Engineer: The target is a mobile element protein from Geminocystaceae: MLGLRLRFRAIASQLQVLNHNAKDLNEEYLLTVAKEHYPKRFDRAVKMRADLTDSATLWEILGIDAVILLEDKEGKSIRVGVSLLDKEKNARNLVFSMKSKEGSLLREALNIEQYWVFLVKAKDFPRTKEEWIDILYREIDECPPFSGCRLIIL
The starting design is a 67-residue minibinder: MSEKARAILGELFRAAQEATSLEEAELFERLSRFLIDWAENTGNEEAAAILKEKHEIVKEVVRRLSQ

The two are predicted to dock like this:
Amino acid sequence: MLGLRLRFRAIASQLQVLNHNAKDLNEEYLLTVAKEHYPKRFDRAVKMRADLTDSATLWEILGIDAVILLEDKEGKSIRVGVSLLDKEKNARNLVFSMKSKEGSLLREALNIEQYWVFLVKAKDFPRTKEEWIDILYREIDECPPFSGCRLIIL
Amino acid sequence: MSEKARAILGELFRAAQEATSLEEAELFERLSRFLIDWAENTGNEEAAAILKEKHEIVKEVVRRLSQ
């Protein structure tokens, strides 16, 4: 799990660097990786931007690995908090806890619209930037309109 | 735990110590318990231990204001 967390956070941080270099954020929401690897999906304006404002504090206190800005298939920008876990009971407990009144206050304080727990059982998957982007595109396209907290089993 | 993360926790629990109503103190107690449970579920044992220690401060504030 630690190695997976570090790789995911490195990928999320790299996406944040790309956004920092944009002259016009509205025109630069399109990710270079998504454009190169998934040209057929490029026109859906799916954005991957990691909002890593104080990411060390997010992980050290809250166990949130990243906050990512994604665009759904209608072009709506959604801020998604992500935690990666390898134990199903704990992953289910996090989703349940984030749905509580206290979890709702936390989501509002962090400006998180969706919270996803990825249950990752395999040591070598997801591993690459392409694999993570493919997963994130799939999940934002399938996101229920009223659910703010999801368990995603990989 | 980083020095920055410890400072943020210090500010949170300082705010709890300054509570002037039972309602405010009880809110801090609920949030503190939530953070403990959260840290345990993420496997962050160091954060959980620190939060449990700080939680006793919040319980004392609630006890004092309920009298």
């Amino acid at each position: 799990m630690l190695g997976l967390r570090l790789r995911f956070r490195a990928i999320a941080s790299q996406l944040q660097v790309l956004n920092h270099n944009a002259k016009d954020l509205n025109e630069e929401y399109l990710l270079t990786v998504a454009k190169e690897h998934y040209p057929k999906r490029f026109d859906r304006a799916v954005k991957m931007r990691a909002d890593l404002t104080d990411s060390a504090t997010l992980w050290e206190i809250l166990g949130i690995d990243a906050v990512i800005l994604l665009e759904d298939k209608e072009g709506k920008s959604i801020r998604v908090g992500v935690s990666l876990l390898d134990k199903e009971k704990n992953a289910r407990n996090l989703v349940f806890s984030m749905k509580s009144k206290e979890g709702s206050l936390l989501r509002e304080a962090l400006n998180i619209e969706q919270y996803w727990v990825f249950l990752v059982k395999a040591k070598d998957f997801p591993r690459t930037k392409e694999e993570w982007i493919d997963i994130l595109y799939r999940e934002i396209d399938e996101c229920p309109p009223f659910s703010g907290c999801r368990l995603i089993i990989l | 735990m980083s020095e920055k993360a410890r400072a943020i926790l210090g500010e949170l629990f300082r705010a709890a110590q300054e509570a002037t109503s039972l309602e405010e103190a009880e809110l801090f107690e609920r949030l503190s318990r939530f953070l403990i449970d959260w840290a345990e579920n993420t496997g962050n044992e160091e954060a959980a231990a620190i939060l449990k220690e700080k939680h006793e401060i919040v319980k004392e504030v609630v006890r004092r204001l309920s009298q």
How does it sit?

Analyst: Every structure and outcome here is a computed prediction, with nothing measured in a lab. On the binder's first helix, A5, I8 and L9 gather around target I61. On its second, F34 lies against target S97, E102, G103 and L106, while W38, N41 and T42 meet target L94. Binder loop residues S2 and N44 hydrogen-bond to target E60.

Engineer: What does L27E do? L27, on helix 2, only grazes target L105.

Analyst: The modelled interface is about as good as before, so the starting design stays. E27 forms a salt bridge with target R41, but binder L31 leaves target E102, perhaps offsetting the gain.

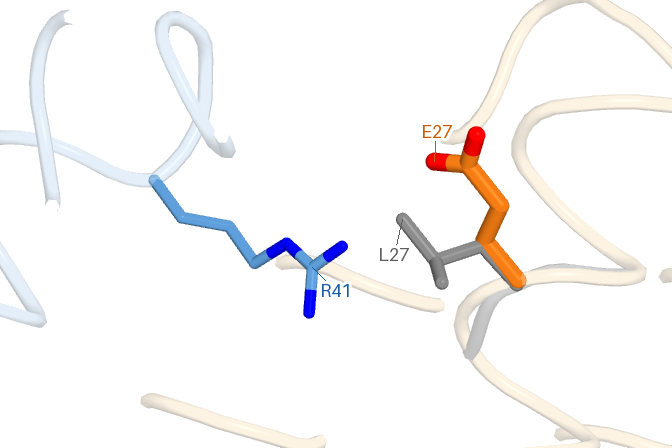
L27E is shown near target R41, with the old side chain gray, the new one orange and target residues blue. Only one of the repeated predictions is pictured each time, with dashes for its possible hydrogen bonds; the description keeps to bonds found in a majority of the models.

Engineer: And S2P with I8V? S2 hydrogen-bonds to target E60, and I8 rests against target T57 and I61.

Analyst: This mutant is expected to be a weaker binder and is dropped. Proline touches E60 without the hydrogen bonds, valine reaches only I61, and binder A5 loses E60. Either replacement could be responsible.

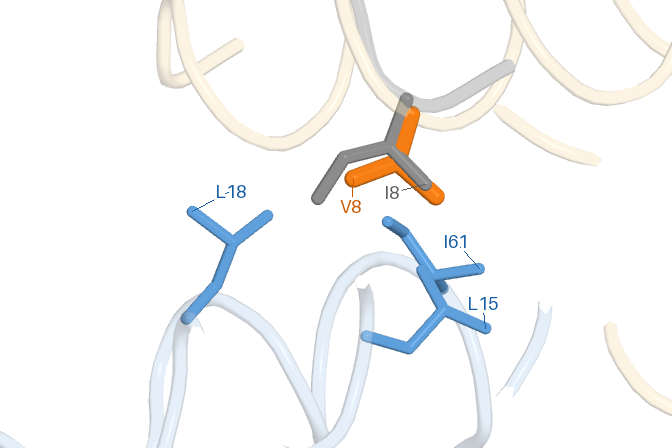
I8V is shown with target L15, L18 and I61.

Engineer: What about L9Q with T42N? L9 touches target I61, and T42 touches target G63 and L94.

Analyst: The pair is less likely to bind, by the model, and is set aside. Its placement is too uncertain to describe contacts. Polar amides may suit these greasy spots poorly, but the two effects cannot be separated.

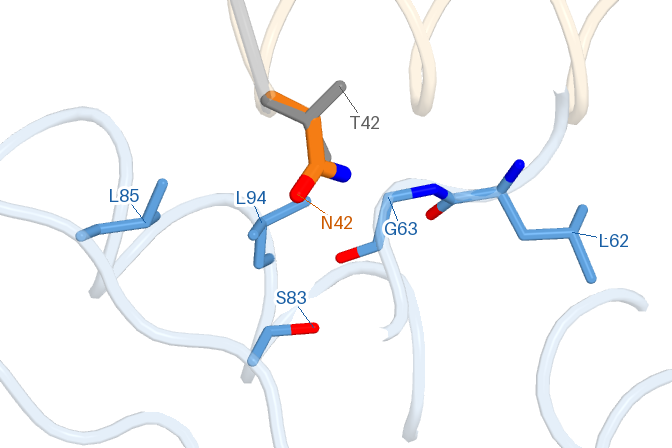
T42N is overlaid on the earlier pose, near target L62, G63 and L94.

Engineer: Suppose L9A alone shortens that leucine beside target I61?

Analyst: The mutant is expected to be a far weaker binder and is discarded. Again no reliable pose emerges. Leucine's bulk probably helps cover I61, and may also brace the binder's own helices.

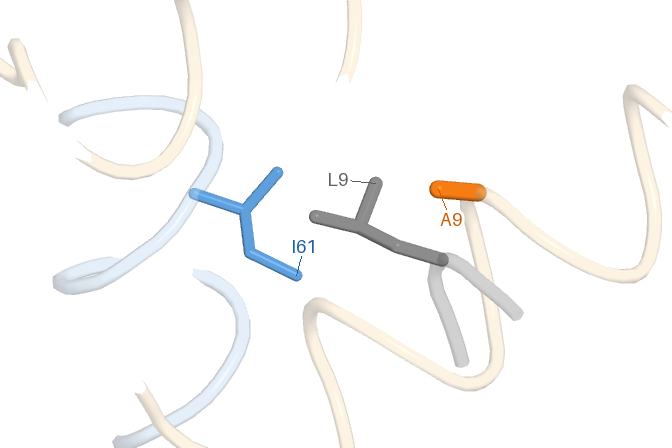
L9A is shown beside target I61.

Engineer: How about K4R, on helix 1? The lysine just brushes target D54 and T57.

Analyst: The modelled interface improves, making this the running best. R4 lies against D54 and forms a salt bridge with it. Arginine's longer reach and broad charged tip plausibly engage the carboxylate more easily.

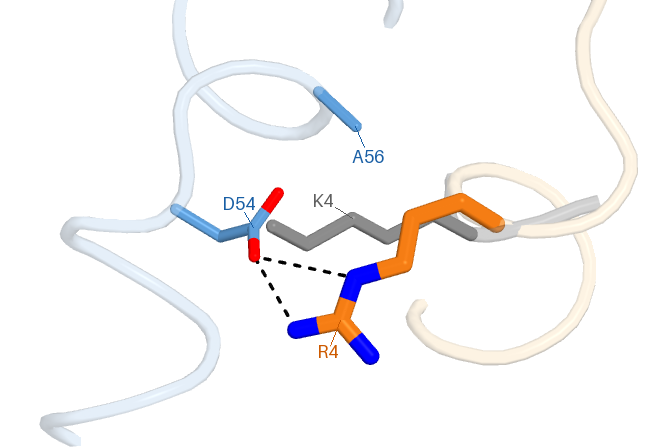
K4R is shown with target D54 and A56.

Engineer: And W38V? The tryptophan hydrogen-bonds to the backbone of target L62 and contacts target L62, L94, S97, M98 and Y115.

Analyst: This mutant is expected to be a far stronger binder, so V38 joins R4 in the running best. Valine keeps only L62 and L94, and the binder shifts. Binder F34 gains target M98, N41 settles against target N90, and T42 reaches target W59, although N41 leaves L94 and binder N44 loses its bond to target E60. The bulky ring may have kept its neighbours from seating well.

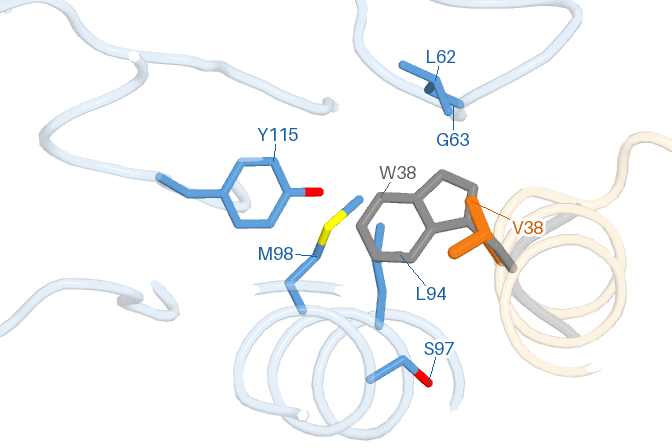
W38V is shown among target L62, L94, S97, M98 and Y115.

Engineer: What does E11Q do? E11, on helix 1, has only a glancing contact with target R44.

Analyst: Predicted binding is essentially unchanged, and E11 stays. Glutamine merely skims target D51, suggesting that neither side chain contributes much here.

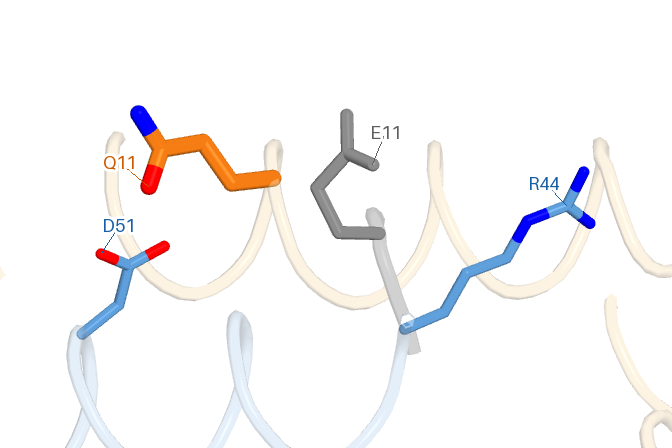
E11Q is shown with target R44 and D51.

Engineer: What about reverting with R4K? In the current pose, R4 leans on target D51.

Analyst: The mutant is about as likely to bind, by the model, so R4 remains. Lysine makes the same contact. Arginine's earlier advantage may have depended on the pose before W38V.

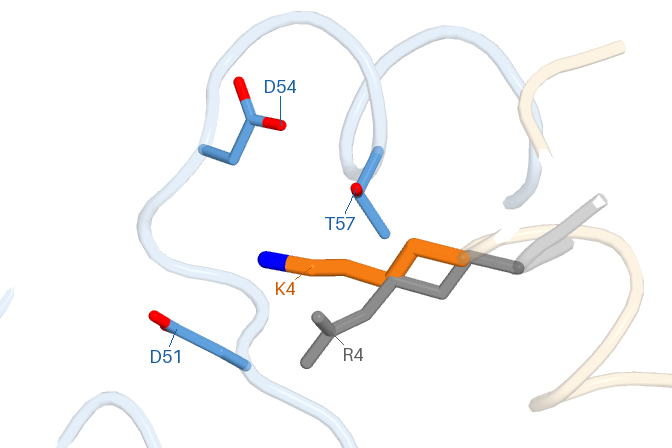
R4K is shown with target D51, D54 and T57.

Engineer: And N44W? This loop asparagine now sits at the fringe of target W59 and E60.

Analyst: The modelled interface deteriorates, and N44 is retained. Tryptophan lies against W59 and hydrogen-bonds to its backbone, but binder T42 loses W59 and binder E18 loses a backbone hydrogen bond to target R41. The new ring seems to make its contacts at the expense of existing ones.

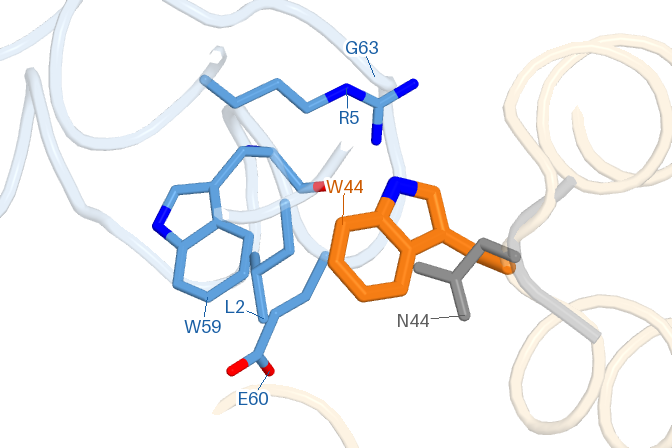
N44W is shown near target W59, E60 and G63.

Engineer: What happens with L27E and A47M together? L27 now has no consistent target partner, and A47, on helix 3, scarcely reaches target E60.

Analyst: The pair is more likely to bind, by the model, and both enter the running best. M47 rests against E60, while E27 finds no lasting partner. The pose moves, and binder E18 and E24 lose their links to target R41. Methionine's reach is a tempting explanation, but L27E alone appeared only in an earlier background, so the credit remains shared.

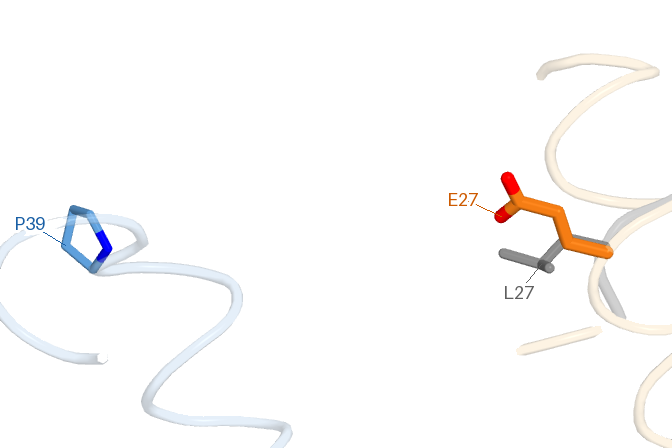
L27E is shown near target P39.

Engineer: How does L35P fare? L35, within helix 2, lightly touches target I61 and L62.

Analyst: The modelled interface deteriorates sharply, so leucine stays. Proline only grazes I61, and binder R30 loses its contact and salt bridge with target E102. Lacking a backbone amide hydrogen, proline probably distorts the helix that carries much of the interface.

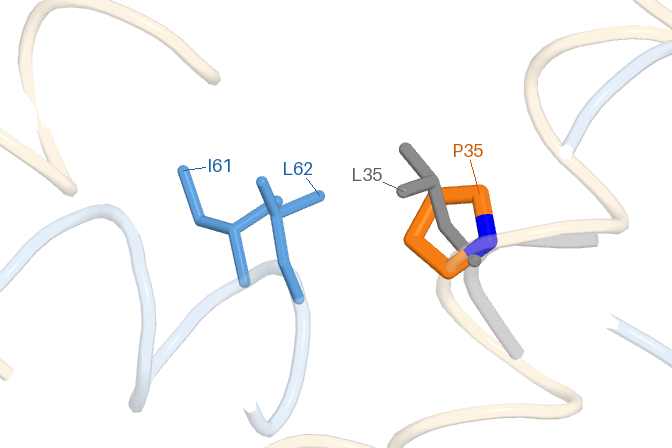
L35P is shown with target I61 and L62.

Engineer: And R30H? R30, on helix 2, forms that salt bridge with target E102 but also sits near the positive target K101.

Analyst: Predicted binding holds roughly level, and R30 is kept. Histidine touches E102 without the bridge, and binder R4 loses its packing and backbone bond at target D51. Relief from repulsion by K101 may balance those losses.

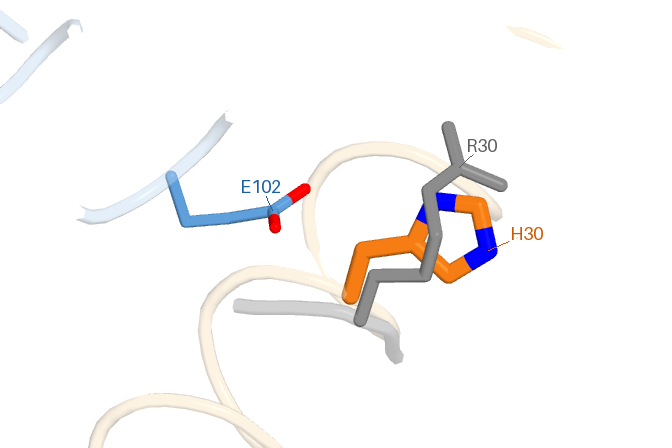
R30H is shown beside target E102.

Engineer: What about L35V, at that light contact with target I61 and L62?

Analyst: It is expected to be a weaker binder and is not carried forward. Valine just brushes I61, and binder R4 loses its hydrogen bond to the backbone of target D51. Valine favors helices less than leucine does, so both replacements at this position suggest a structural role for L35.

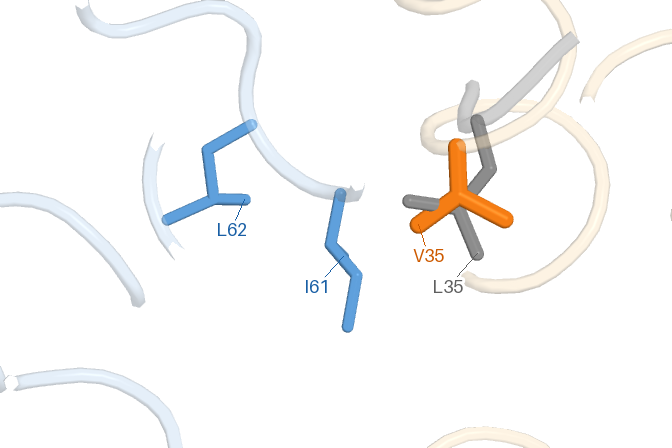
L35V is shown with target I61 and L62.

Engineer: And R30Q, replacing the arginine by target K101 and E102 with a neutral amide?

Analyst: The modelled interface is comparable, leaving the running best unchanged. Glutamine hardly reaches E102, and the binder repositions. Its R4 and I8 lose contacts with target D51, while its I8, L12 and E24 pick up target Q14, I11 and R7, respectively. These exchanges may cancel out.

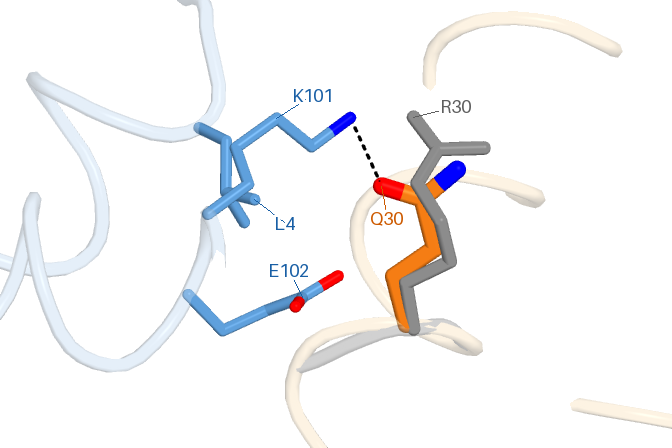
R30Q is shown with target L4, K101 and E102.

Engineer: What does M1K do? The binder's terminal methionine makes only faint contact with target E60.

Analyst: The mutant is less likely to bind, by the model, so M1 stays. Lysine lies against E60 and binder E27 meets target Y38, but binder S2 loses its backbone hydrogen bond to E60, and R4 loses contacts with target D51. The added charge may unsettle the neighbouring polar network.

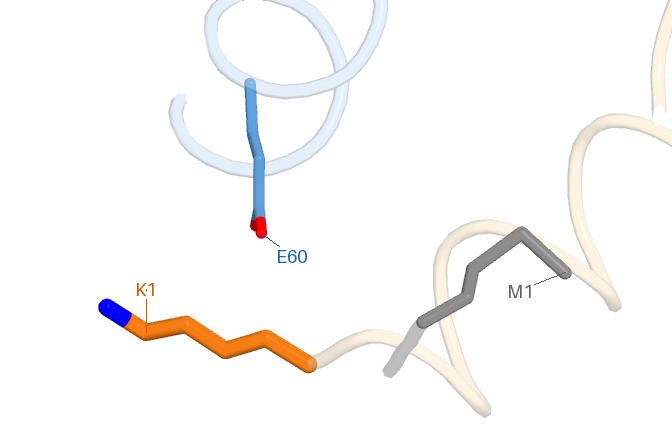
M1K is shown beside target E60.

Engineer: And N44S with M47Y? In the running best, N44 again hydrogen-bonds to the backbone of target E60, and M47 rests against that residue.

Analyst: The modelled interface deteriorates, and neither is kept. Tyrosine hydrogen-bonds to E60 and touches both it and target I61, but serine has no stable partner. Binder R4 loses contacts with target D51, and T42 leaves target W59. Serine may be too short or tyrosine too bulky.

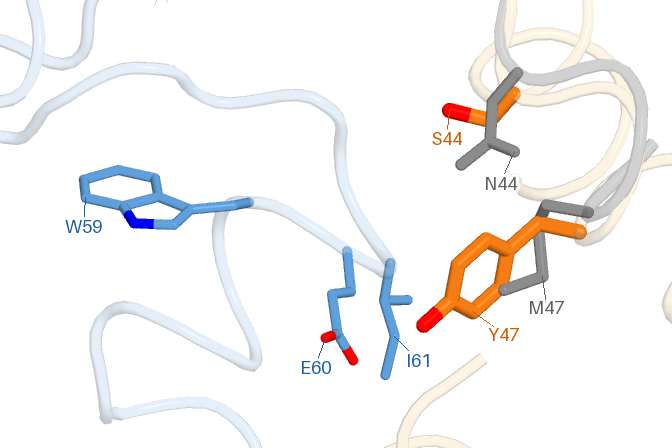
N44S and M47Y are shown with target W59, E60 and I61.

Engineer: Which design comes out best overall?

Analyst: The one carrying K4R, L27E, W38V and A47M, which has a confidently predicted interface and is expected to be a far stronger binder than the start: MSERARAILGELFRAAQEATSLEEAEEFERLSRFLIDVAENTGNEEMAAILKEKHEIVKEVVRRLSQ

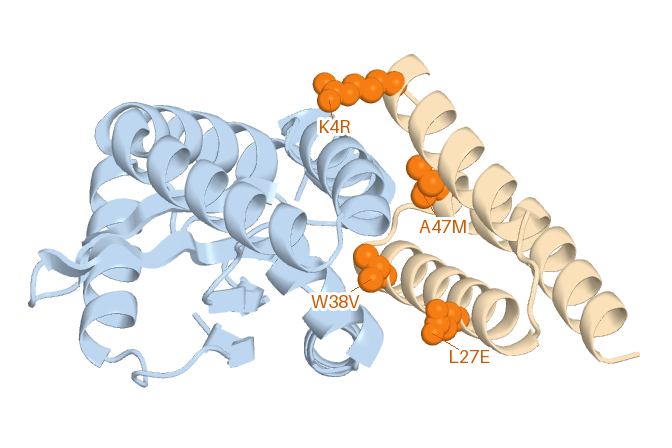
The final complex is shown with the target pale blue, the binder pale orange and the changed side chains as orange spheres.

Engineer: So what does this target want from a binder?

Analyst: The predictions favor a hydrophobic centre with well-fitted side chains. Binder A5, I8 and especially a full-sized L9 cover target I61, the aromatic F34 lies by target M98 and L106, and a compact valine at 38 suits target L62 and L94 much better than tryptophan.

Around that centre, the favored design sets a positive residue at 4 near target D51 and D54, hydrogen-bonding S2 and N44 and flexible M47 around target E60, N41 against target N90 and N93, and T42 against target W59 and L94. Binder positions 11, 27 and 30 tolerate the polar replacements tried.

The predictions argue against shrinking L9, putting poor helix formers at 35, placing tryptophan at 44, or disturbing the hydrogen bonds at the binder's N-terminus. A new contact appears useful only when it outweighs those it displaces.